Designing an antibody Fv against an archaeal RNA polymerase

The surface this Fv covers combines a hydrophobic patch of β-strands, the loops around it, and a helix that mixes charged and nonpolar side chains. It belongs to DNA-directed RNA polymerase from a Thermoprotei archaeon, and the sequence may represent a single domain. All structures and binding effects described here are computational predictions, not measurements.

Target: MIHIAERLTPDRVRPGDRYYKDTVTFEVVEVNKTADIRGMSIYIIAYRIIDHRGNRTFTSPVAHLFVTSGEDVKKHIMKVIDDYIKLRDQLLSAIR

Starting Fv: VH: EVQLVESGGGLVQPGGSLRLSCAASGFDFSIHDMVWVRQAPGKGLEWVAFISYFEGNTYYADTMKGRFTISRDNSKNTLYLQMNSLRAEDTAVYYCTRVHFFYHYFDVWGQGTLVTVSS VL: DIQMTQSPSSLSASVGDRVTITCSASSSVQFFYWYQQKPGKSPKPWIYRATNLESGVPSRFSGSGSGTDFTLTISSLQPEDFATYYCQHSLYFLITFGQGTKVEIK

Computed backbone of the complex, before any changes:
Amino acid sequence: MIHIAERLTPDRVRPGDRYYKDTVTFEVVEVNKTADIRGMSIYIIAYRIIDHRGNRTFTSPVAHLFVTSGEDVKKHIMKVIDDYIKLRDQLLSAIR
Amino acid sequence: EVQLVESGGGLVQPGGSLRLSCAASGFDFSIHDMVWVRQAPGKGLEWVAFISYFEGNTYYADTMKGRFTISRDNSKNTLYLQMNSLRAEDTAVYYCTRVHFFYHYFDVWGQGTLVTVSS
Amino acid sequence: DIQMTQSPSSLSASVGDRVTITCSASSSVQFFYWYQQKPGKSPKPWIYRATNLESGVPSRFSGSGSGTDFTLTISSLQPEDFATYYCQHSLYFLITFGQGTKVEIK
Repeated sequence: MIHIAERLTPDRVRPGDRYYKDTVTFEVVEVNKTADIRGMSIYIIAYRIIDHRGNRTFTSPVAHLFVTSGEDVKKHIMKVIDDYIKLRDQLLSAIR
Repeated sequence: EVQLVESGGGLVQPGGSLRLSCAASGFDFSIHDMVWVRQAPGKGLEWVAFISYFEGNTYYADTMKGRFTISRDNSKNTLYLQMNSLRAEDTAVYYCTRVHFFYHYFDVWGQGTLVTVSS
Repeated sequence: DIQMTQSPSSLSASVGDRVTITCSASSSVQFFYWYQQKPGKSPKPWIYRATNLESGVPSRFSGSGSGTDFTLTISSLQPEDFATYYCQHSLYFLITFGQGTKVEIK
């Protein structure tokens, strides 16, 4: 299920939030924010990927997504999911 | 297999311009943030510019702002650095480097291209 | 901005010696890395996230530390370890390298 909403600013992302596409879940683990630097804050979104493929589940180590205070976080999150799927499919293709 | 190859370096006079290219192969260029790092002869490493994989957002070290432009062409698997208003202190080997997708360190480096700014 | 200061700037040691390189950040850092560079070559990733050895790095290398103080240790120095080692911090596009530590084999 893809959650399509209005622009999502990073200050509204919370631990436990989940975003879905295909078999893949992006799960927010933690959100931290830097002090303002040059009129900008960097949000550090700790996340994991959970991929349910048939009877197998892959869970990634915690990774980090960086967004600046003016960006649409949902676009970044969906891009991370899309790129994970691309990496996964490339690895599966290289095996067979 | 995974490769980054820089080109376009050379001798240029102060105030001149050069365009560096970095050809990527053996991996999916479109999902990696990319960085230029330089190293003046006998000196340490210095960050120059950063371009995100997502929407091509660009960021520069303060000393390069307004003079250098990082760009990418994902259809050609190529990273660029346009350098204008060159100064003697820009003399360095320029490295193209890939940001690791998960851990964000610089996991692949090119061999570098030398830029010499001298009259 | 965060400044990264390595110590020592250079050192000379014998094969078999234990070698320690330190890196101090001006404020606490979360994303910390080490690179090895041999003369005439590009840098190589060496240790990521302060403690994890990159693939192919010999087990005589280790990384430790957190916050502001980080250490790279070589338990028994070998001739192929002659290189300059750089620490590096990043937070997205905010990227800082230490000035480097040159290790020479006597």

Binder residues carry a VH or VL prefix, and unprefixed residues belong to the target. Numbering is sequential along each chain and follows no antibody scheme. Each variant is built on and compared with the parent, the best design so far.

1. VH D28A, VH F54Y and VL L91T together are predicted to be neutral, so the parent stays. In CDR-H2, VH Y54 lies against K75, H76 and K79 as phenylalanine does, suggesting room for a hydroxyl. VH A28 gives up a salt bridge to K86, and the smaller VL T91 loosens packing on T34 and I44 and leaves F66, at no apparent net cost.

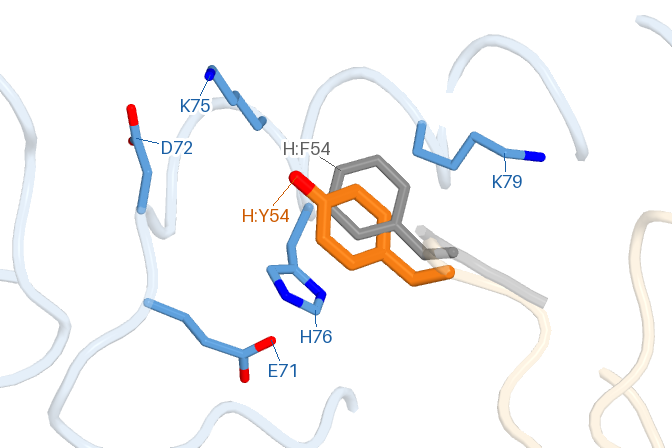
VH F54Y beside K75, H76 and K79, with the old side chain gray, the new one orange and target residues blue. Dashes in these pictures mark polar contacts in a single prediction; the text goes by what most predictions agree on, which may be fewer bonds.

2. VL F31N with VL F93V is predicted to be strongly deleterious. In CDR-L1, VL F31 covers the strand residues I44, H64 and F66, whereas asparagine only grazes H64. In CDR-L3, VL V93 contacts I37 in place of M40 and I42. Lost hydrophobic coverage is a likely cause, though the two mutations cannot be separated.

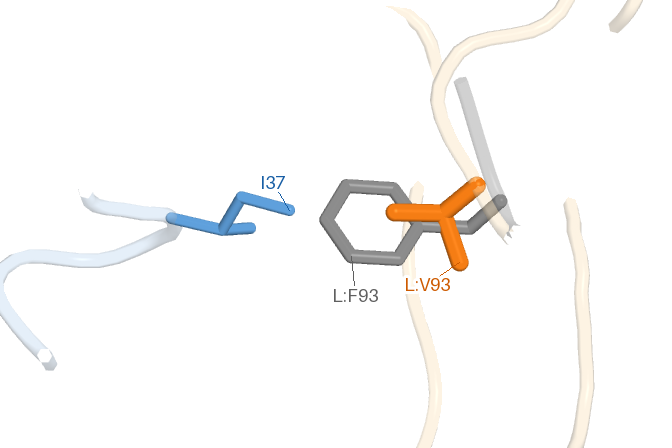
VL F93V near I37, with the old binder superimposed on the new pose.

3. For VH F54W plus VL F93I, the prediction is strongly deleterious. Tryptophan keeps the helix contacts with K75, H76 and K79, while VL I93 holds M40 but loses I42. The indole may be too bulky or isoleucine a poor substitute for a ring, but the contacts hardly explain so large an effect.

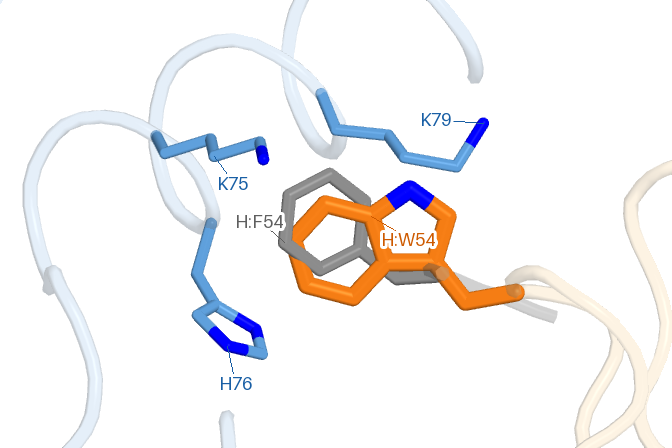
VH F54W with K75, H76 and K79.

4. Combining VL Q30T, VL L91W and VL F93M is predicted to be strongly deleterious. VL T30 loses glancing contacts with I44 and H64, and VL W91 retains T34 and I44 but leaves F66. VL M93 still reaches M40 and I42, so the problem may be how well CDR-L3 fits the surface.

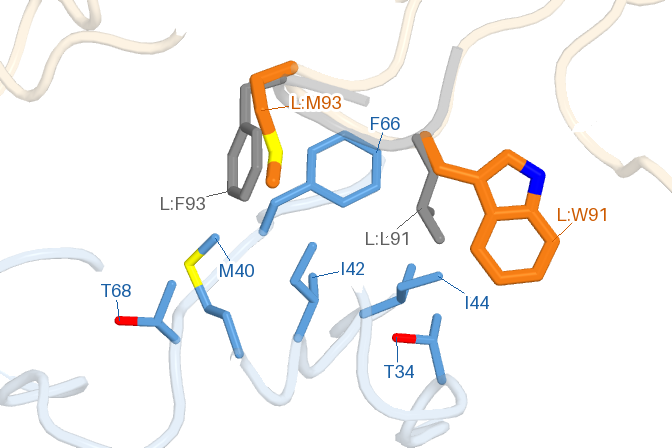
VL L91W and VL F93M with T34, M40, I42, I44 and F66.

5. VH V99S with VL Y92F is predicted to be beneficial, and this variant becomes the parent. Without its hydroxyl, the CDR-L3 ring rests on I42 as well as F66, which plausibly suits these nonpolar strand residues. Neither valine nor serine at VH 99 in CDR-H3 contacts the target steadily, though an indirect contribution is possible. Elsewhere, VL R49 gains a hydrogen bond to the V62 backbone and VL F93 meets R38.

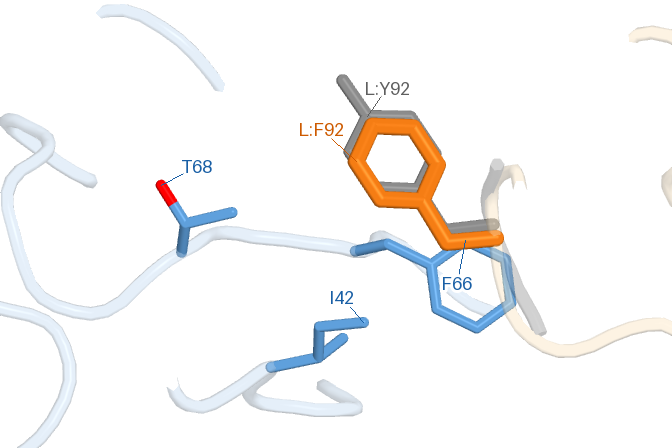
VL Y92F with I42, F66 and T68.

6. VL F31W and VL L94F have a strongly deleterious predicted effect. In the parent, VL F31 sits on I44, H64 and F66, and VL L94 on I37. Enlarging both could crowd the interface, but the variant cannot be placed reliably on the target, so its contacts are unknown.

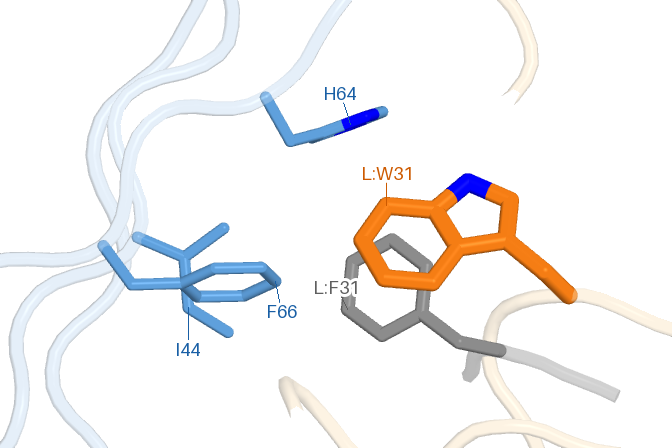
VL F31W with I44, H64 and F66.

7. The variant carrying VH F101D, VH F102A and VL F31M is predicted to be strongly deleterious. It removes the CDR-H3 rings that meet D83 and A63, along with the CDR-L1 ring over the strands. VH D101 might also repel D83, but with no dependable model of this complex, that remains conjecture.

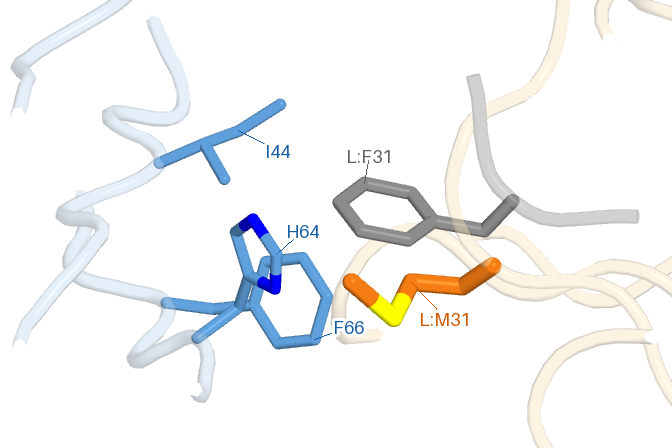
VL F31M with I44, H64 and F66.

8. VH H32Y plus VL S90R is predicted to be beneficial, and both are carried forward. In CDR-H1, VH Y32 brushes L87, where histidine has no stable contact, while VL 90 stays off the target. The benefit may be indirect: VH D28 gains a backbone hydrogen bond with Q90, VH F102 reaches S60, VH Y103 meets P61, and VH E55 no longer sits near the like-charged E71.

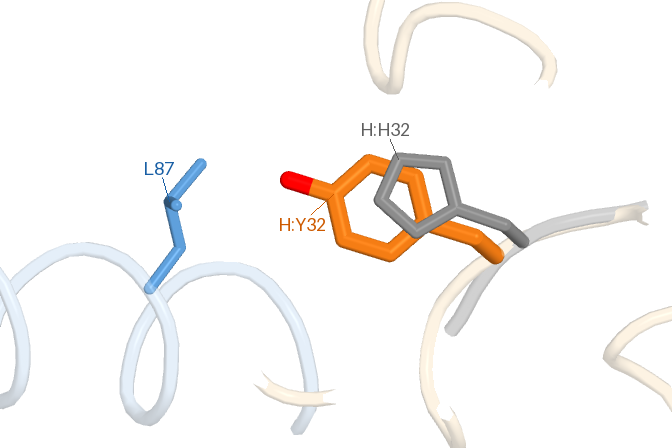
VH H32Y with L87.

9. A strongly deleterious effect is predicted for VH Y59L with VL F93L. In CDR-H2, VH L59 trades a faint M40 contact for packing against R38, while VL L93 loses R38 and has no lasting partner. A new salt bridge from VL D1 to R38 does not rescue the variant. The phenylalanine's broad face may be hard to replace on this target loop.

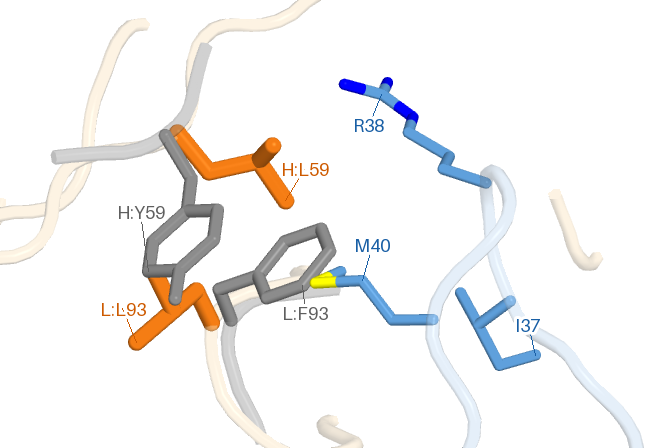
VL F93L and VH Y59L with I37, R38 and M40.

10. VL F31H with VL F92L is predicted to be strongly deleterious. Histidine still covers I44, H64 and F66 but is more polar, and leucine keeps F66 while losing I42. The hydrogen bond from VH D28 to Q90 also goes. The strand patch seems to need hydrophobic character as well as contact.

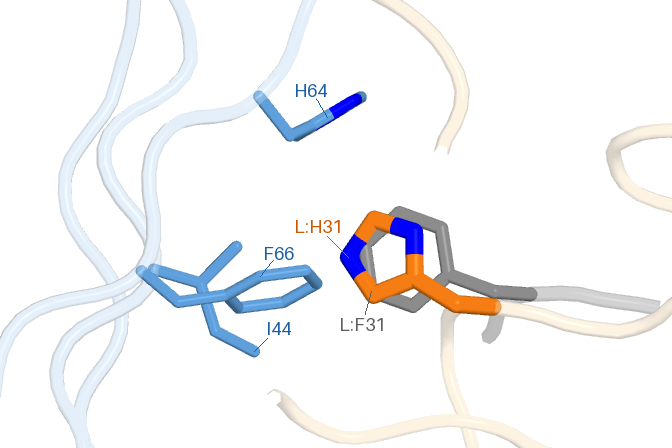
VL F31H with I44, H64 and F66.

11. Together, VH G26S, VH F102L and VL R49K are predicted to be deleterious. VH S26 loses glycine's backbone hydrogen bond to Q90, and VH L102 keeps A63 but not S60. In CDR-L2, VL K49 drops the bond to the V62 backbone, perhaps because lysine lacks arginine's reach. Any of these losses could contribute.

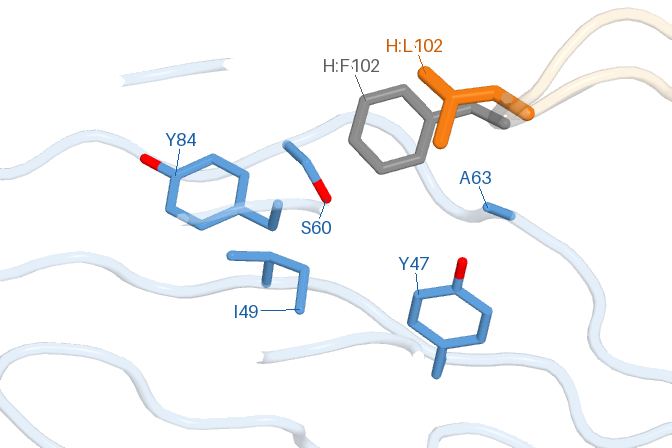
VH F102L with Y47, I49, S60, A63 and Y84.

12. The prediction for VH Y53F, VH F54R and VL Q30L is strongly deleterious. VH F53 adds D83 to its K79 contact, and VL L30 remains peripheral, skimming I44. VH R54 keeps K79 but loses K75 and H76. Replacing a ring with a positive charge beside these lysines is a plausible, though not isolated, cause.

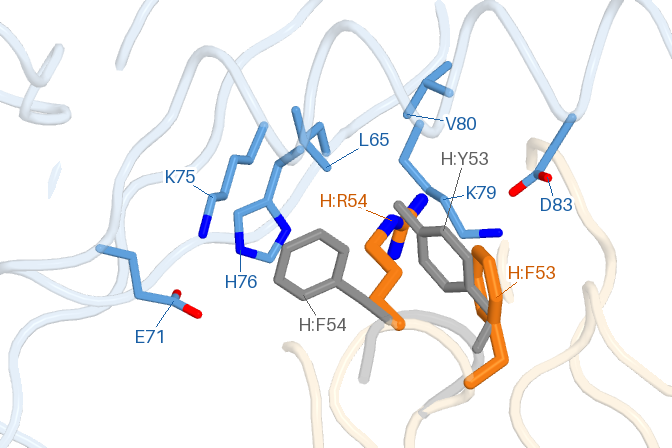
VH F54R and VH Y53F with K75, H76, K79 and D83.

13. VH G26K with VL F92Y is predicted to be neutral, and neither is kept. VH 26 and VH D28 lose their backbone hydrogen bonds to Q90, while the restored tyrosine holds I42 and F66 and adds T68. Either ring appears acceptable at VL 92, which cautions against crediting hydroxyl removal alone in variant 5.

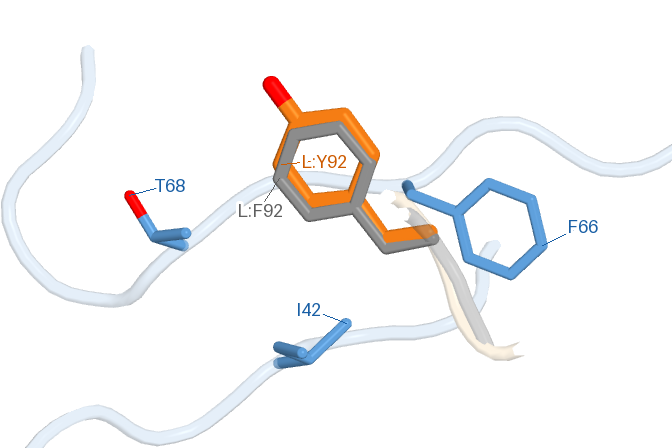
VL F92Y with I42, F66 and T68.

14. VH F101W, VH Y103L and VL R49K are predicted to be strongly deleterious in combination. VH F101 spans D83, Y84 and L87 on the helix, whereas tryptophan retains only L87. VH L103 loses P61, and VL K49 merely brushes V62 without arginine's hydrogen bond. A poorer CDR-H3 fit probably contributes.

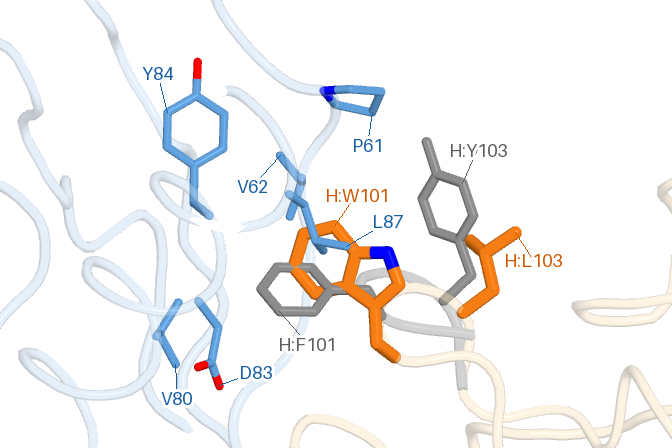
VH F101W and VH Y103L with P61, D83, Y84 and L87.

15. A neutral result is predicted for VH S52N, VH Y53R and VL Q30T, leaving the parent unchanged. VH R53 forms a salt bridge with D83 but lies close to the positive K79, against which tyrosine packs, so attraction and repulsion may offset each other. VH 52 remains out of contact, and VL T30 loses light contacts with I44 and H64.

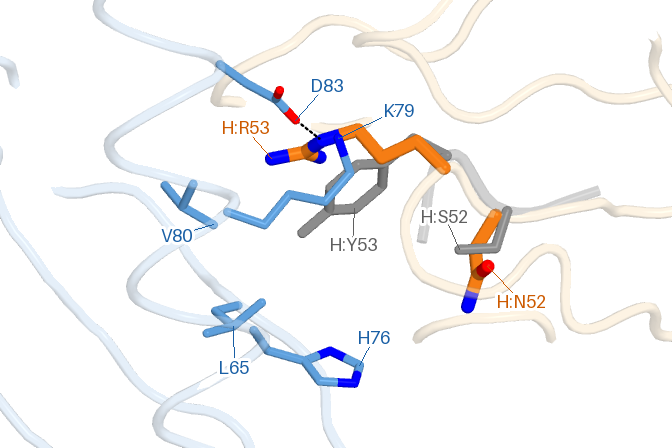
VH Y53R and VH S52N with K79, V80 and D83.

16. VH S30D plus VH Y53W is predicted to be deleterious. VH D30 turns a glancing K86 contact into a salt bridge, and tryptophan extends from K79 onto V80 and D83. These apparent gains on the helix do not explain the result.

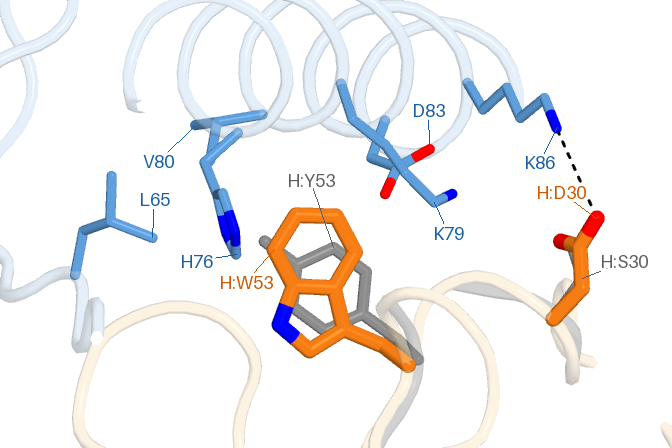
VH Y53W and VH S30D with K79, V80, D83 and K86.

17. The CDR-H1 pair VH I31F and VH Y32F has a deleterious predicted effect. VH F31 keeps D83 and K86 but loses L87, and VH F32 no longer brushes L87 either. The contacts from VH D28 to Q90 and from VH F102 to S60 also disappear, suggesting that the loops sit less well.

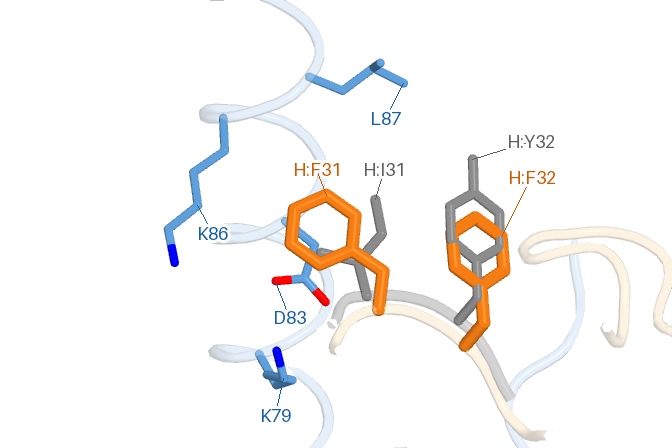
VH I31F and VH Y32F with D83, K86 and L87.

18. VH Y53R, VH H104G and VL Q30I are predicted to be beneficial, giving a new parent. VH R53 pairs with D83 and preserves packing on K79 despite their like charges. VH G104 gives up histidine's F66 contact and hydrogen bond to the H64 backbone, and VL I30 only grazes I44. Meanwhile, VH F54 shifts from K75 onto L65 and V80, and VH F102 gains P61. The salt bridge and the VH F54 shift also occur in neutral variant 15, so they alone may not account for the gain. Glycine might let CDR-H3 settle differently.

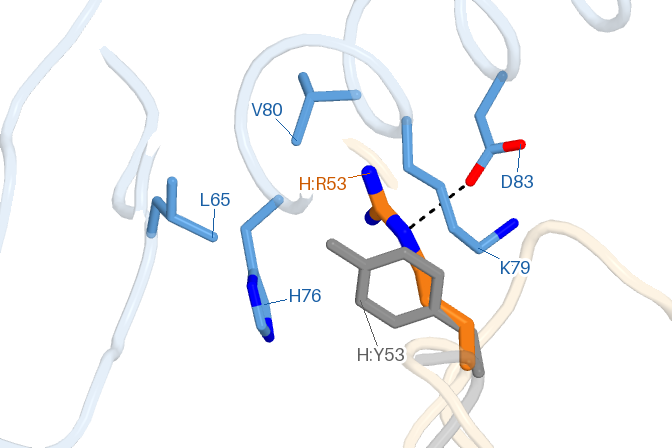
VH Y53R with L65, H76, K79, V80 and D83.

Variant 18 is the best design overall and is predicted to be a large improvement on the start. It carries VH H32Y, VH Y53R, VH V99S, VH H104G, VL Q30I, VL S90R and VL Y92F, and its interface is modelled with confidence.

Final Fv: VH: EVQLVESGGGLVQPGGSLRLSCAASGFDFSIYDMVWVRQAPGKGLEWVAFISRFEGNTYYADTMKGRFTISRDNSKNTLYLQMNSLRAEDTAVYYCTRSHFFYGYFDVWGQGTLVTVSS VL: DIQMTQSPSSLSASVGDRVTITCSASSSVIFFYWYQQKPGKSPKPWIYRATNLESGVPSRFSGSGSGTDFTLTISSLQPEDFATYYCQHRLFFLITFGQGTKVEIK

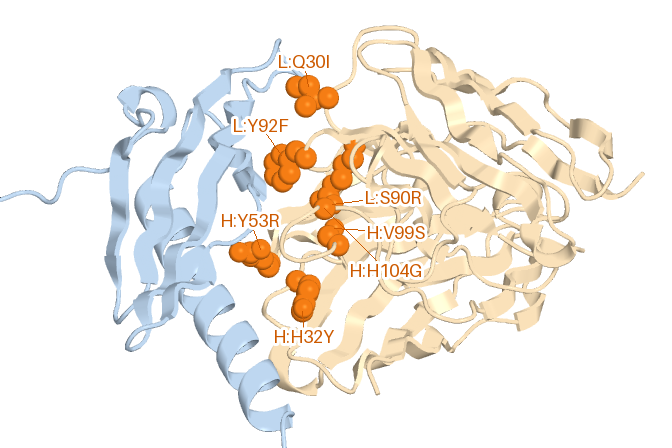
The final complex, with the target pale blue, the binder pale orange and side chains that differ from the start as orange spheres.

Every variant combines mutations, so the preferences at single positions are inferences. On the strands and adjoining loop, the predictions favor hydrophobic rings: VL F31 over I44, H64 and F66, phenylalanine or tyrosine at VL 92 over I42 and F66, and VL F93 against R38 and M40. Every variant replacing VL F31 or VL F93 is predicted to be strongly deleterious.

Along the helix, they favor VH I31 and VH F101 against D83 and L87, VH Y32 beside them, and phenylalanine or tyrosine at VH 54. Tyrosine or arginine suits VH 53, with arginine able to pair with D83. VH F102, VH Y103 and VL R49 are best retained along S60 to H64, whereas VH 104 can do without a side chain in the final context.

The predictions argue against swapping the central phenylalanines for smaller, aliphatic or charged residues, and against enlarging interface residues to tryptophan, which appears only in deleterious variants. An added salt bridge does not reliably help, while mutations with little direct contact feature in every predicted gain and are worth exploring around an intact aromatic core.